# A minibinder against a Strongyloidoidea THUMP domain-containing protein

A tryptophan in a loop, flanked by leucine and valine with a phenylalanine close by, marked the site on this THUMP domain-containing protein from Strongyloidoidea. An 87-residue minibinder was modelled against it. Every structure and outcome here is a computed prediction, untested by experiment.

Target sequence: MGGPPTKKRKQTYNHNVGANKRVESGIFGLFFTCDGHEKQAVGEAKSLIDDAVQEMGLVNTSIEEDDKTKGEENNPKEEKEEDIVDALAKEIAAENDKSKRGNKLWSRQQPTGCKNSIFLTTPQITNSKDIYNICDKIVHKCQESLNTRYLQRIEPVEVTCEVNETTIEENIKALIDDHFREDLWVDFRPTFAINFRSRNNGKIKKNWVIEMIGSYMKENYKHLRVDLNKPNLMINVSIVCRSALLGIVQSYSERRKLSLRPNSEAELNAKMNREKDKVEEVAVKEDAKSEAETEAC

Starting binder: MKLRKKKGEGYTYMPYQARAKDGRRLSKEEIKELRRRLKEAVERVFEKLEKASLWKLEREFRKGLKKVIEEYEKKGIEIRLYVFLED

A model of the two together, with the target as the first chain:
Amino acid sequence: MGGPPTKKRKQTYNHNVGANKRVESGIFGLFFTCDGHEKQAVGEAKSLIDDAVQEMGLVNTSIEEDDKTKGEENNPKEEKEEDIVDALAKEIAAENDKSKRGNKLWSRQQPTGCKNSIFLTTPQITNSKDIYNICDKIVHKCQESLNTRYLQRIEPVEVTCEVNETTIEENIKALIDDHFREDLWVDFRPTFAINFRSRNNGKIKKNWVIEMIGSYMKENYKHLRVDLNKPNLMINVSIVCRSALLGIVQSYSERRKLSLRPNSEAELNAKMNREKDKVEEVAVKEDAKSEAETEAC
Amino acid sequence: MKLRKKKGEGYTYMPYQARAKDGRRLSKEEIKELRRRLKEAVERVFEKLEKASLWKLEREFRKGLKKVIEEYEKKGIEIRLYVFLED
Repeated sequence: MGGPPTKKRKQTYNHNVGANKRVESGIFGLFFTCDGHEKQAVGEAKSLIDDAVQEMGLVNTSIEEDDKTKGEENNPKEEKEEDIVDALAKEIAAENDKSKRGNKLWSRQQPTGCKNSIFLTTPQITNSKDIYNICDKIVHKCQESLNTRYLQRIEPVEVTCEVNETTIEENIKALIDDHFREDLWVDFRPTFAINFRSRNNGKIKKNWVIEMIGSYMKENYKHLRVDLNKPNLMINVSIVCRSALLGIVQSYSERRKLSLRPNSEAELNAKMNREKDKVEEVAVKEDAKSEAETEAC
Repeated sequence: MKLRKKKGEGYTYMPYQARAKDGRRLSKEEIKELRRRLKEAVERVFEKLEKASLWKLEREFRKGLKKVIEEYEKKGIEIRLYVFLED
């Protein structure tokens, strides 16, 4: 099947087939980049998401059972062969025999069409704003200590859409309004900046994105100031092949652009040497308090 | 909210968004009460904090405000907290 010149070819139906591999439009999730070893990096990312969801208290038997109830539409006939009784019995036994709820994966990969670029959707999470809290916990965890070998950076994605100027403009403006609307903020005016990256796409230009968003902010949010150095909120637009990934990132500069690499090996080594030399509990107390709070609650 | 431990140090801002899950706008009375509740809790947390990183501030404020946030969640009001540092 002859594909397009340099890209995957087009199919006549459903974008899930072959040449139409892409991140779905109208969803939310987390975008990761990695340094090769994409399969292992996906495993790392899924593990980080599971841990963050657990720490937030989003792990819920009801959520898992709602998936099962939702799976009734997946029940029709497809399951008859191997699963009608056996799958249900397995699930009941698993719940009765051991508390394995923490072993369920909260994320599912979608193909990005880009090397070293991973998109994980969170189908069991119903509030798209939760992806920001998940992202923040992952960044914090990874920046405090070595947690992953291959993951490089993360981006929270509240909205995905098709890559064309009209659709991107409509979606980013709606997202901007949802985050910058004055009636949502009590006694505060956030500063902002615009971030754009494109991977495997030459159709959308950086200049167009910056000018389109900048003009919108100037016309509709003239009371807000730009801060290119340390914006409170980063308006983030990432293009991966045929999908636009949109989000509003808080404290982008302070969070080292959402790097998943630890702050510094030298600083970590210095902390370890001080703790060995004297047993003072400055950092350990803070860690113990944090652990106790998340566990006790 | 704008917080500072000592003159000459940078500020810590603790702003928030509040929205009803059903899409209605919050009344002036609801906003005033929420501001009062959050201010009391934030001041208690900040009073006891020592010099702290962004992550520690976020953790301590989220912990100290958990009860208020959960109470408003039961009322169908979602609160999203932010911590911003000014140099």

The tryptophan was the target's W185. The binder's second strand ran along the target's L184 to F188, its third strand reached N232 and Q250, and its second helix met H140 and R255. Each mutant was compared with the parent sequence, meaning the best design up to that point. All replacements were in the binder.

## W to L at position 55, K to T at position 56

This mutant underperformed in silico. The binder's W55, in the second helix, had rested against the target's D136, V139, H140 and R255, whereas leucine reached only H140. Position 56 made no lasting contact either way. The binder shifted and gained contacts with the target's H140 and E144, which apparently did not make up for the lost ring.

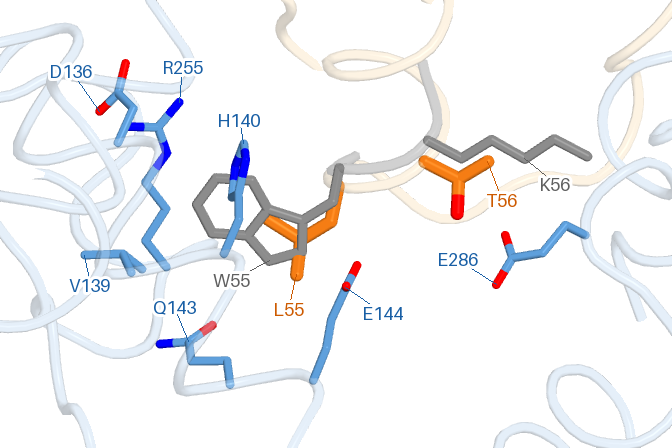
W to L at position 55 and K to T at position 56 near target D136, V139, H140 and R255, with old side chains gray, new ones orange and target residues blue. Each close-up shows one of several predicted models, with close polar atoms joined by dashes; only those that persist from model to model count as bonds in the text.

## R to N at position 25, I to M at position 31

Predicted binding was essentially unchanged. The binder's loop residue R25 lost the target's D183, and position 31 in the first helix lost V186. Those contacts may have been dispensable, or offset as the binder moved and its Y82 met the target's L233. The parent sequence was kept.

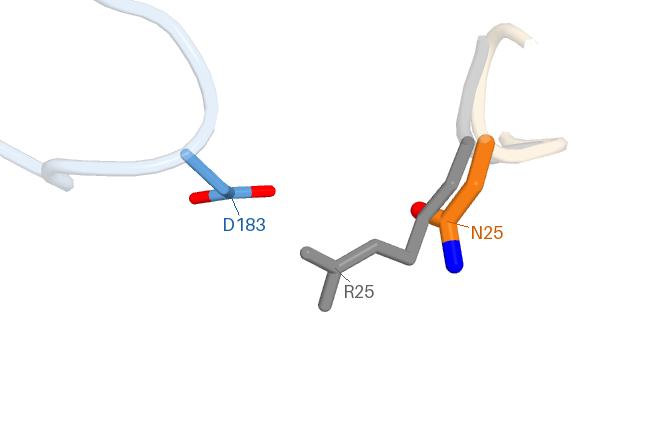
R to N at position 25 beside target D183, with the old binder superimposed on the new pose.

## Y to R at position 16, L to F at position 54

The pair was predicted to weaken binding greatly. Tyrosine in the second strand had covered the target's V186, but arginine only grazed L184. In the second helix, F54 pressed more fully than leucine against the target's S251, E254 and R255, while the binder shifted and its W55 left D136. Exchanging a ring for a charge beside valine was a plausible cost.

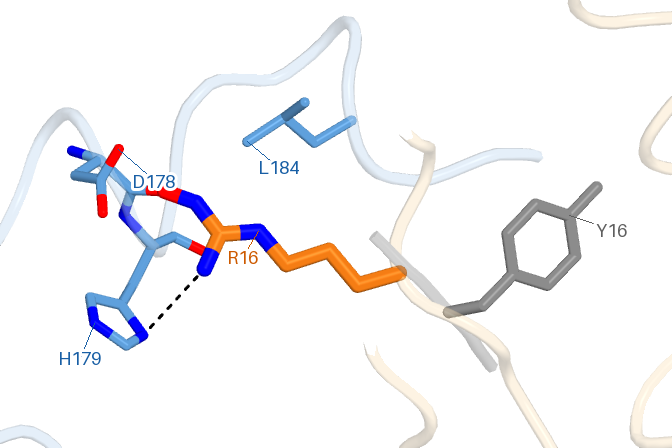
Y to R at position 16 near target D178, H179 and L184, with the old binder superimposed on the new pose.

## Y to F at position 13, W to N at position 55, Y to V at position 82

Predicted binding was far weaker, and no reliable complex emerged. The binder's Y13 had lain against the target's F188, W55 against the H140 patch, and Y82 against W185 and Q250. Shrinking two large aromatics probably removed too much nonpolar surface.

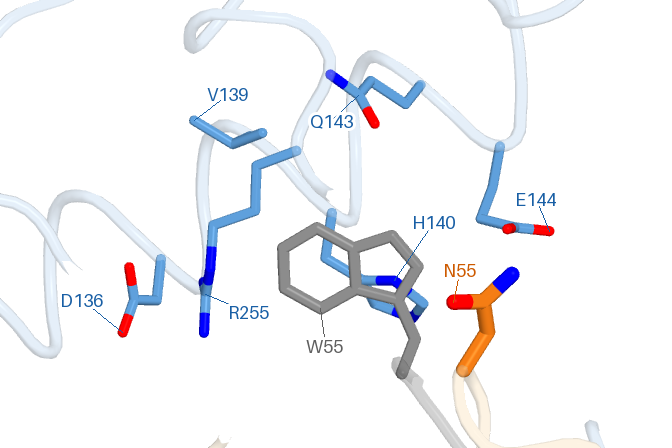
W to N at position 55 near target V139, H140 and R255, with the mutant superimposed on the parent's pose.

## Y to R at position 16, Q to N at position 17, E to K at position 78

These replacements were predicted to be very harmful, leaving the binder's placement uncertain. In the parent sequence, Y16 had touched the target's V186, while Q17 had hydrogen-bonded to the H179 backbone and E78 to N127. A shorter amide and a reversed charge could have disrupted both bonds.

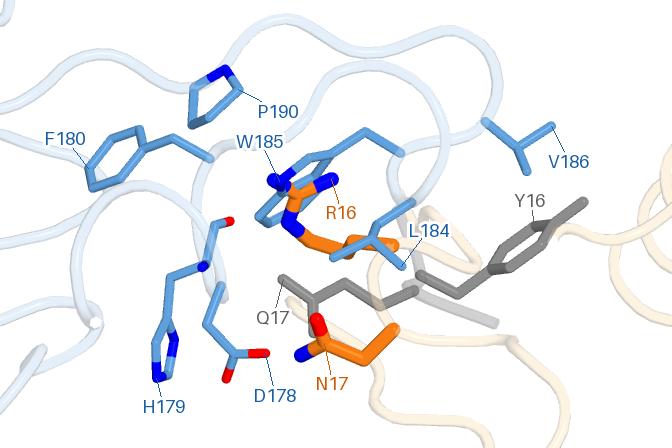
Y to R at position 16 and Q to N at position 17 near target H179, L184, W185 and V186, with the mutant superimposed on the parent's pose.

## Q to V at position 17, F to Y at position 84

The mutant underperformed badly in silico. V17 still touched the target's L184 and W185, but its side chain could not hydrogen-bond to H179. In the third strand, Y84 kept the contacts with the target's F188 and N232 and added a bond to the N232 backbone. The binder shifted, and the contacts alone did not explain so large a decline.

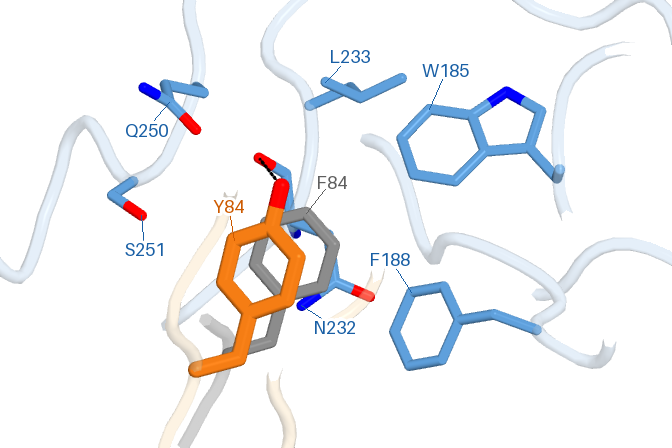
F to Y at position 84 among target W185, F188 and N232.

## R to Y at position 25, V to L at position 83

Binding was predicted to weaken sharply, with no dependable pose. The binder's R25 had touched the target's D183, and V83 had only brushed Q250 and S251. Such modest contacts offered little explanation, although leucine might have disturbed the third strand.

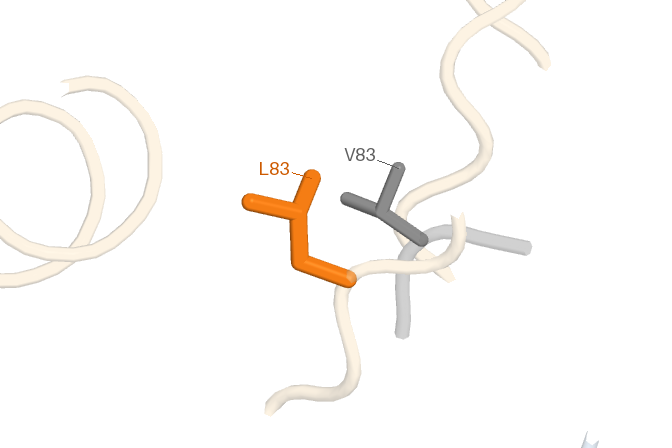
V to L at position 83, with no target residue near enough to draw.

## R to K at position 35, Y to N at position 82

Predicted binding was weaker. K35, in the first helix, preserved the salt bridge to the target's D187 and also touched V186. N82 still met the target's W185 and now hydrogen-bonded to Q250, but the binder's Q17 lost its bond to H179. A small amide was probably a poor substitute for a ring beside tryptophan.

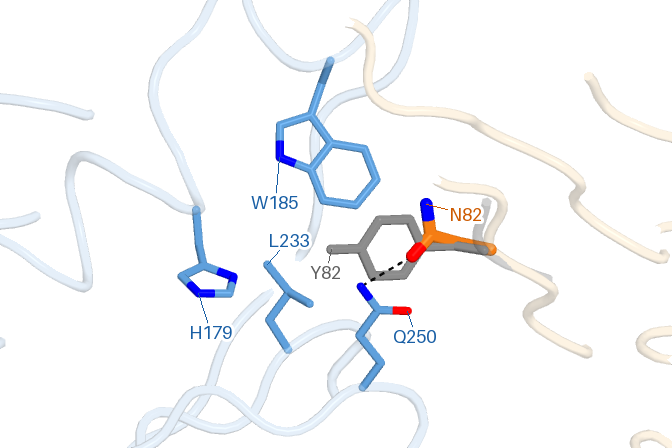
Y to N at position 82 near target H179, W185, L233 and Q250.

## Q to H at position 17, F to Y at position 84

This combination was predicted to be harmful. H17 stayed against the target's L184 and W185 without bonding to H179, and the binder's R19 lost contact with L184. Y84 met the target's F188 and N232 as phenylalanine had, so its hydroxyl brought no evident gain.

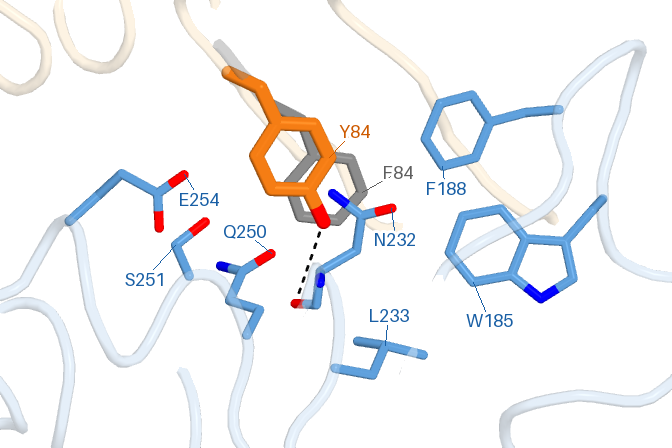
F to Y at position 84 near target F188, N232 and L233.

## Q to I at position 17, R to E at position 19

Together these were predicted to be harmless, though no improvement, so the parent sequence stayed. I17 kept the nonpolar contacts but lost the bond to the target's H179. R19 had paired with the target's D178 while sitting near the like charges of K129 and R181; E19 paired with R181 instead. Relieving that repulsion may have offset the lost bonds.

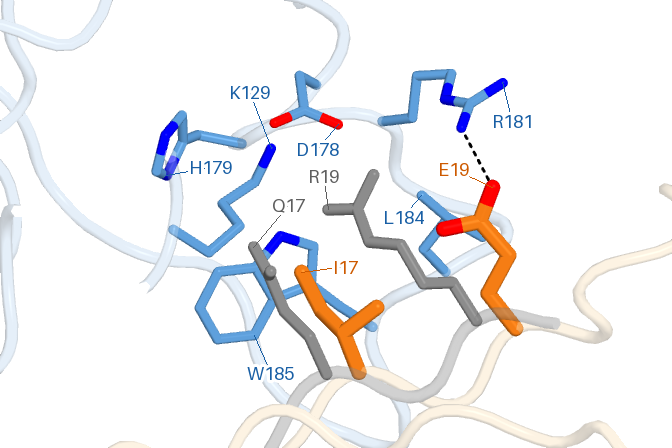
Q to I at position 17 and R to E at position 19 near target K129, D178, H179 and R181.

## K to E at position 63, K to Q at position 66, F to Y at position 84

Predicted binding was much weaker, and the binder found no convincing placement. Neither lysine, both in the second helix, had made a lasting target contact. Tyrosine at position 84, where phenylalanine had met the target's F188 and N232, again accompanied a loss, but it was never tested alone.

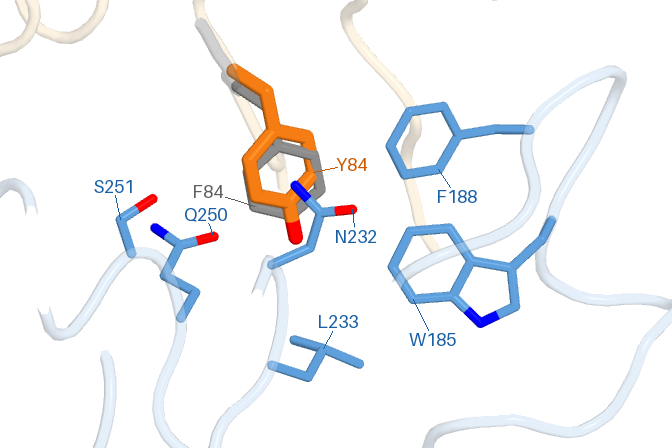
F to Y at position 84 near target W185, F188 and N232.

## P to A at position 15, Y to F at position 16

This mutant outperformed in silico and became the parent sequence. A15 retained proline's contacts with the target's W185 and F188, while F16 stayed on V186 and gained a backbone-to-backbone hydrogen bond with it. Proline distorts strands, so its removal may have eased that pairing, though neither replacement was isolated. The binder shifted, bringing its Y13 to the target's N232 and its Y82 to L233.

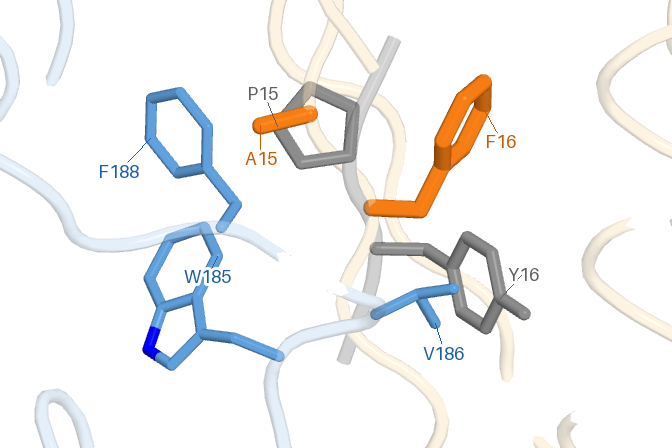
P to A at position 15 and Y to F at position 16 beside target W185, V186 and F188.

## F to R at position 16, A to L at position 18

The replacements were predicted to be strongly harmful. Both positions kept their backbone bonds to the target's V186 and L184, and both new side chains touched V186. However, the binder moved, losing the bonds from its Y13 to the target's N232 and from its V83 to S251. Arginine or the bulkier leucine may have pushed the strands out of place.

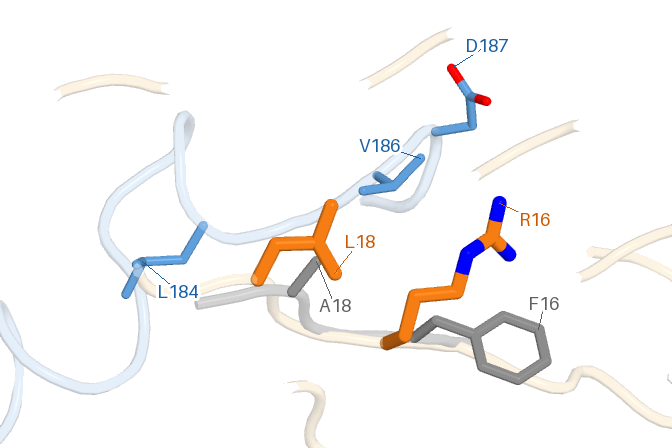
F to R at position 16 and A to L at position 18 beside target L184, V186 and D187.

## R to Q at position 25, L to D at position 54, F to Q at position 84

Here the mutant underperformed by a wide margin in silico. Position 25 only skimmed the target's D183, before and after. L54 had leaned on the target's E254, but aspartate lost that contact, perhaps through charge repulsion. Q84 hydrogen-bonded to the target's N232 while giving up F188. The binder shifted and its third strand lost contacts with S251 and E254, suggesting that the nonpolar side chains had helped seat it.

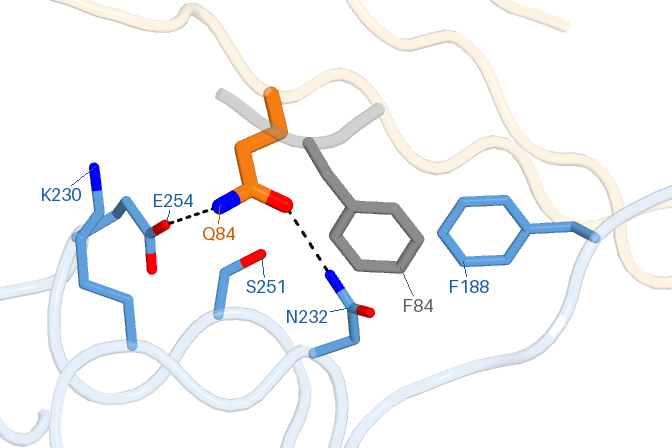
F to Q at position 84 near target F188, K230 and N232.

## Y to E at position 13, I to K at position 31, W to F at position 55

These replacements were predicted to strengthen binding, and all were carried forward. E13 still touched the target's F188 but lost the bond to N232. I31 had no lasting contact in this parent sequence, whereas K31 hydrogen-bonded to the backbone of the target's D183 and W185, a possible source of the gain. F55 kept a ring against the target's H140 and E144 while releasing V139, Q143 and R255.

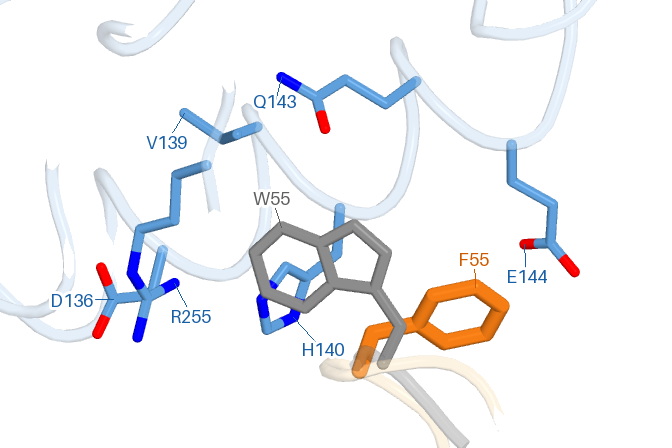
W to F at position 55 near target V139, H140, E144 and R255.

## What the predictions favored

That mutant was the best overall, with a confidently modelled interface and far stronger predicted binding than the start. It carried A15 and F16, together with E13, K31 and F55.

Final binder: MKLRKKKGEGYTEMAFQARAKDGRRLSKEEKKELRRRLKEAVERVFEKLEKASLFKLEREFRKGLKKVIEEYEKKGIEIRLYVFLED

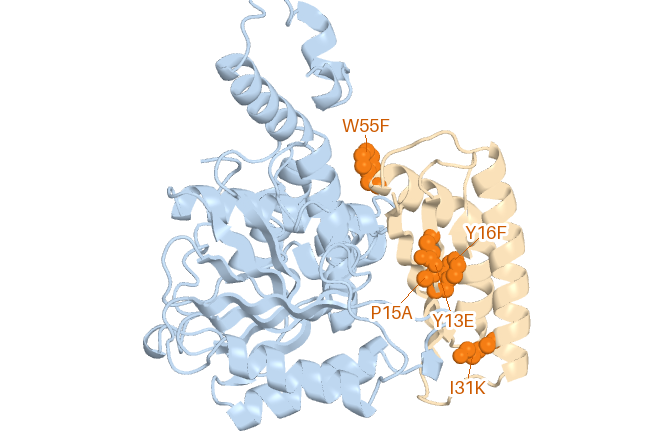
The final complex, with the target pale blue, the binder pale orange and side chains differing from the start as orange spheres.

The predictions favored a binder strand paired with the target's L184 and V186 backbone, with alanine at positions 15 and 18 and an aromatic at 16. They also favored rings at binder positions 82 and 84 against the target's W185 and F188, a ring at 55 against H140, and leucine at 54 against E254. Around these, the binder's K31 reached the target's backbone, R35 paired with D187 and E58 with R255. Its Q17 bonded to H179, although isoleucine was tolerated there alongside E19.

Mutants with arginine at 16, tyrosine or glutamine at 84, or smaller nonaromatic residues at 55 or 82 consistently had weaker predicted binding. Because these replacements always came with others, they are patterns to avoid rather than isolated causes.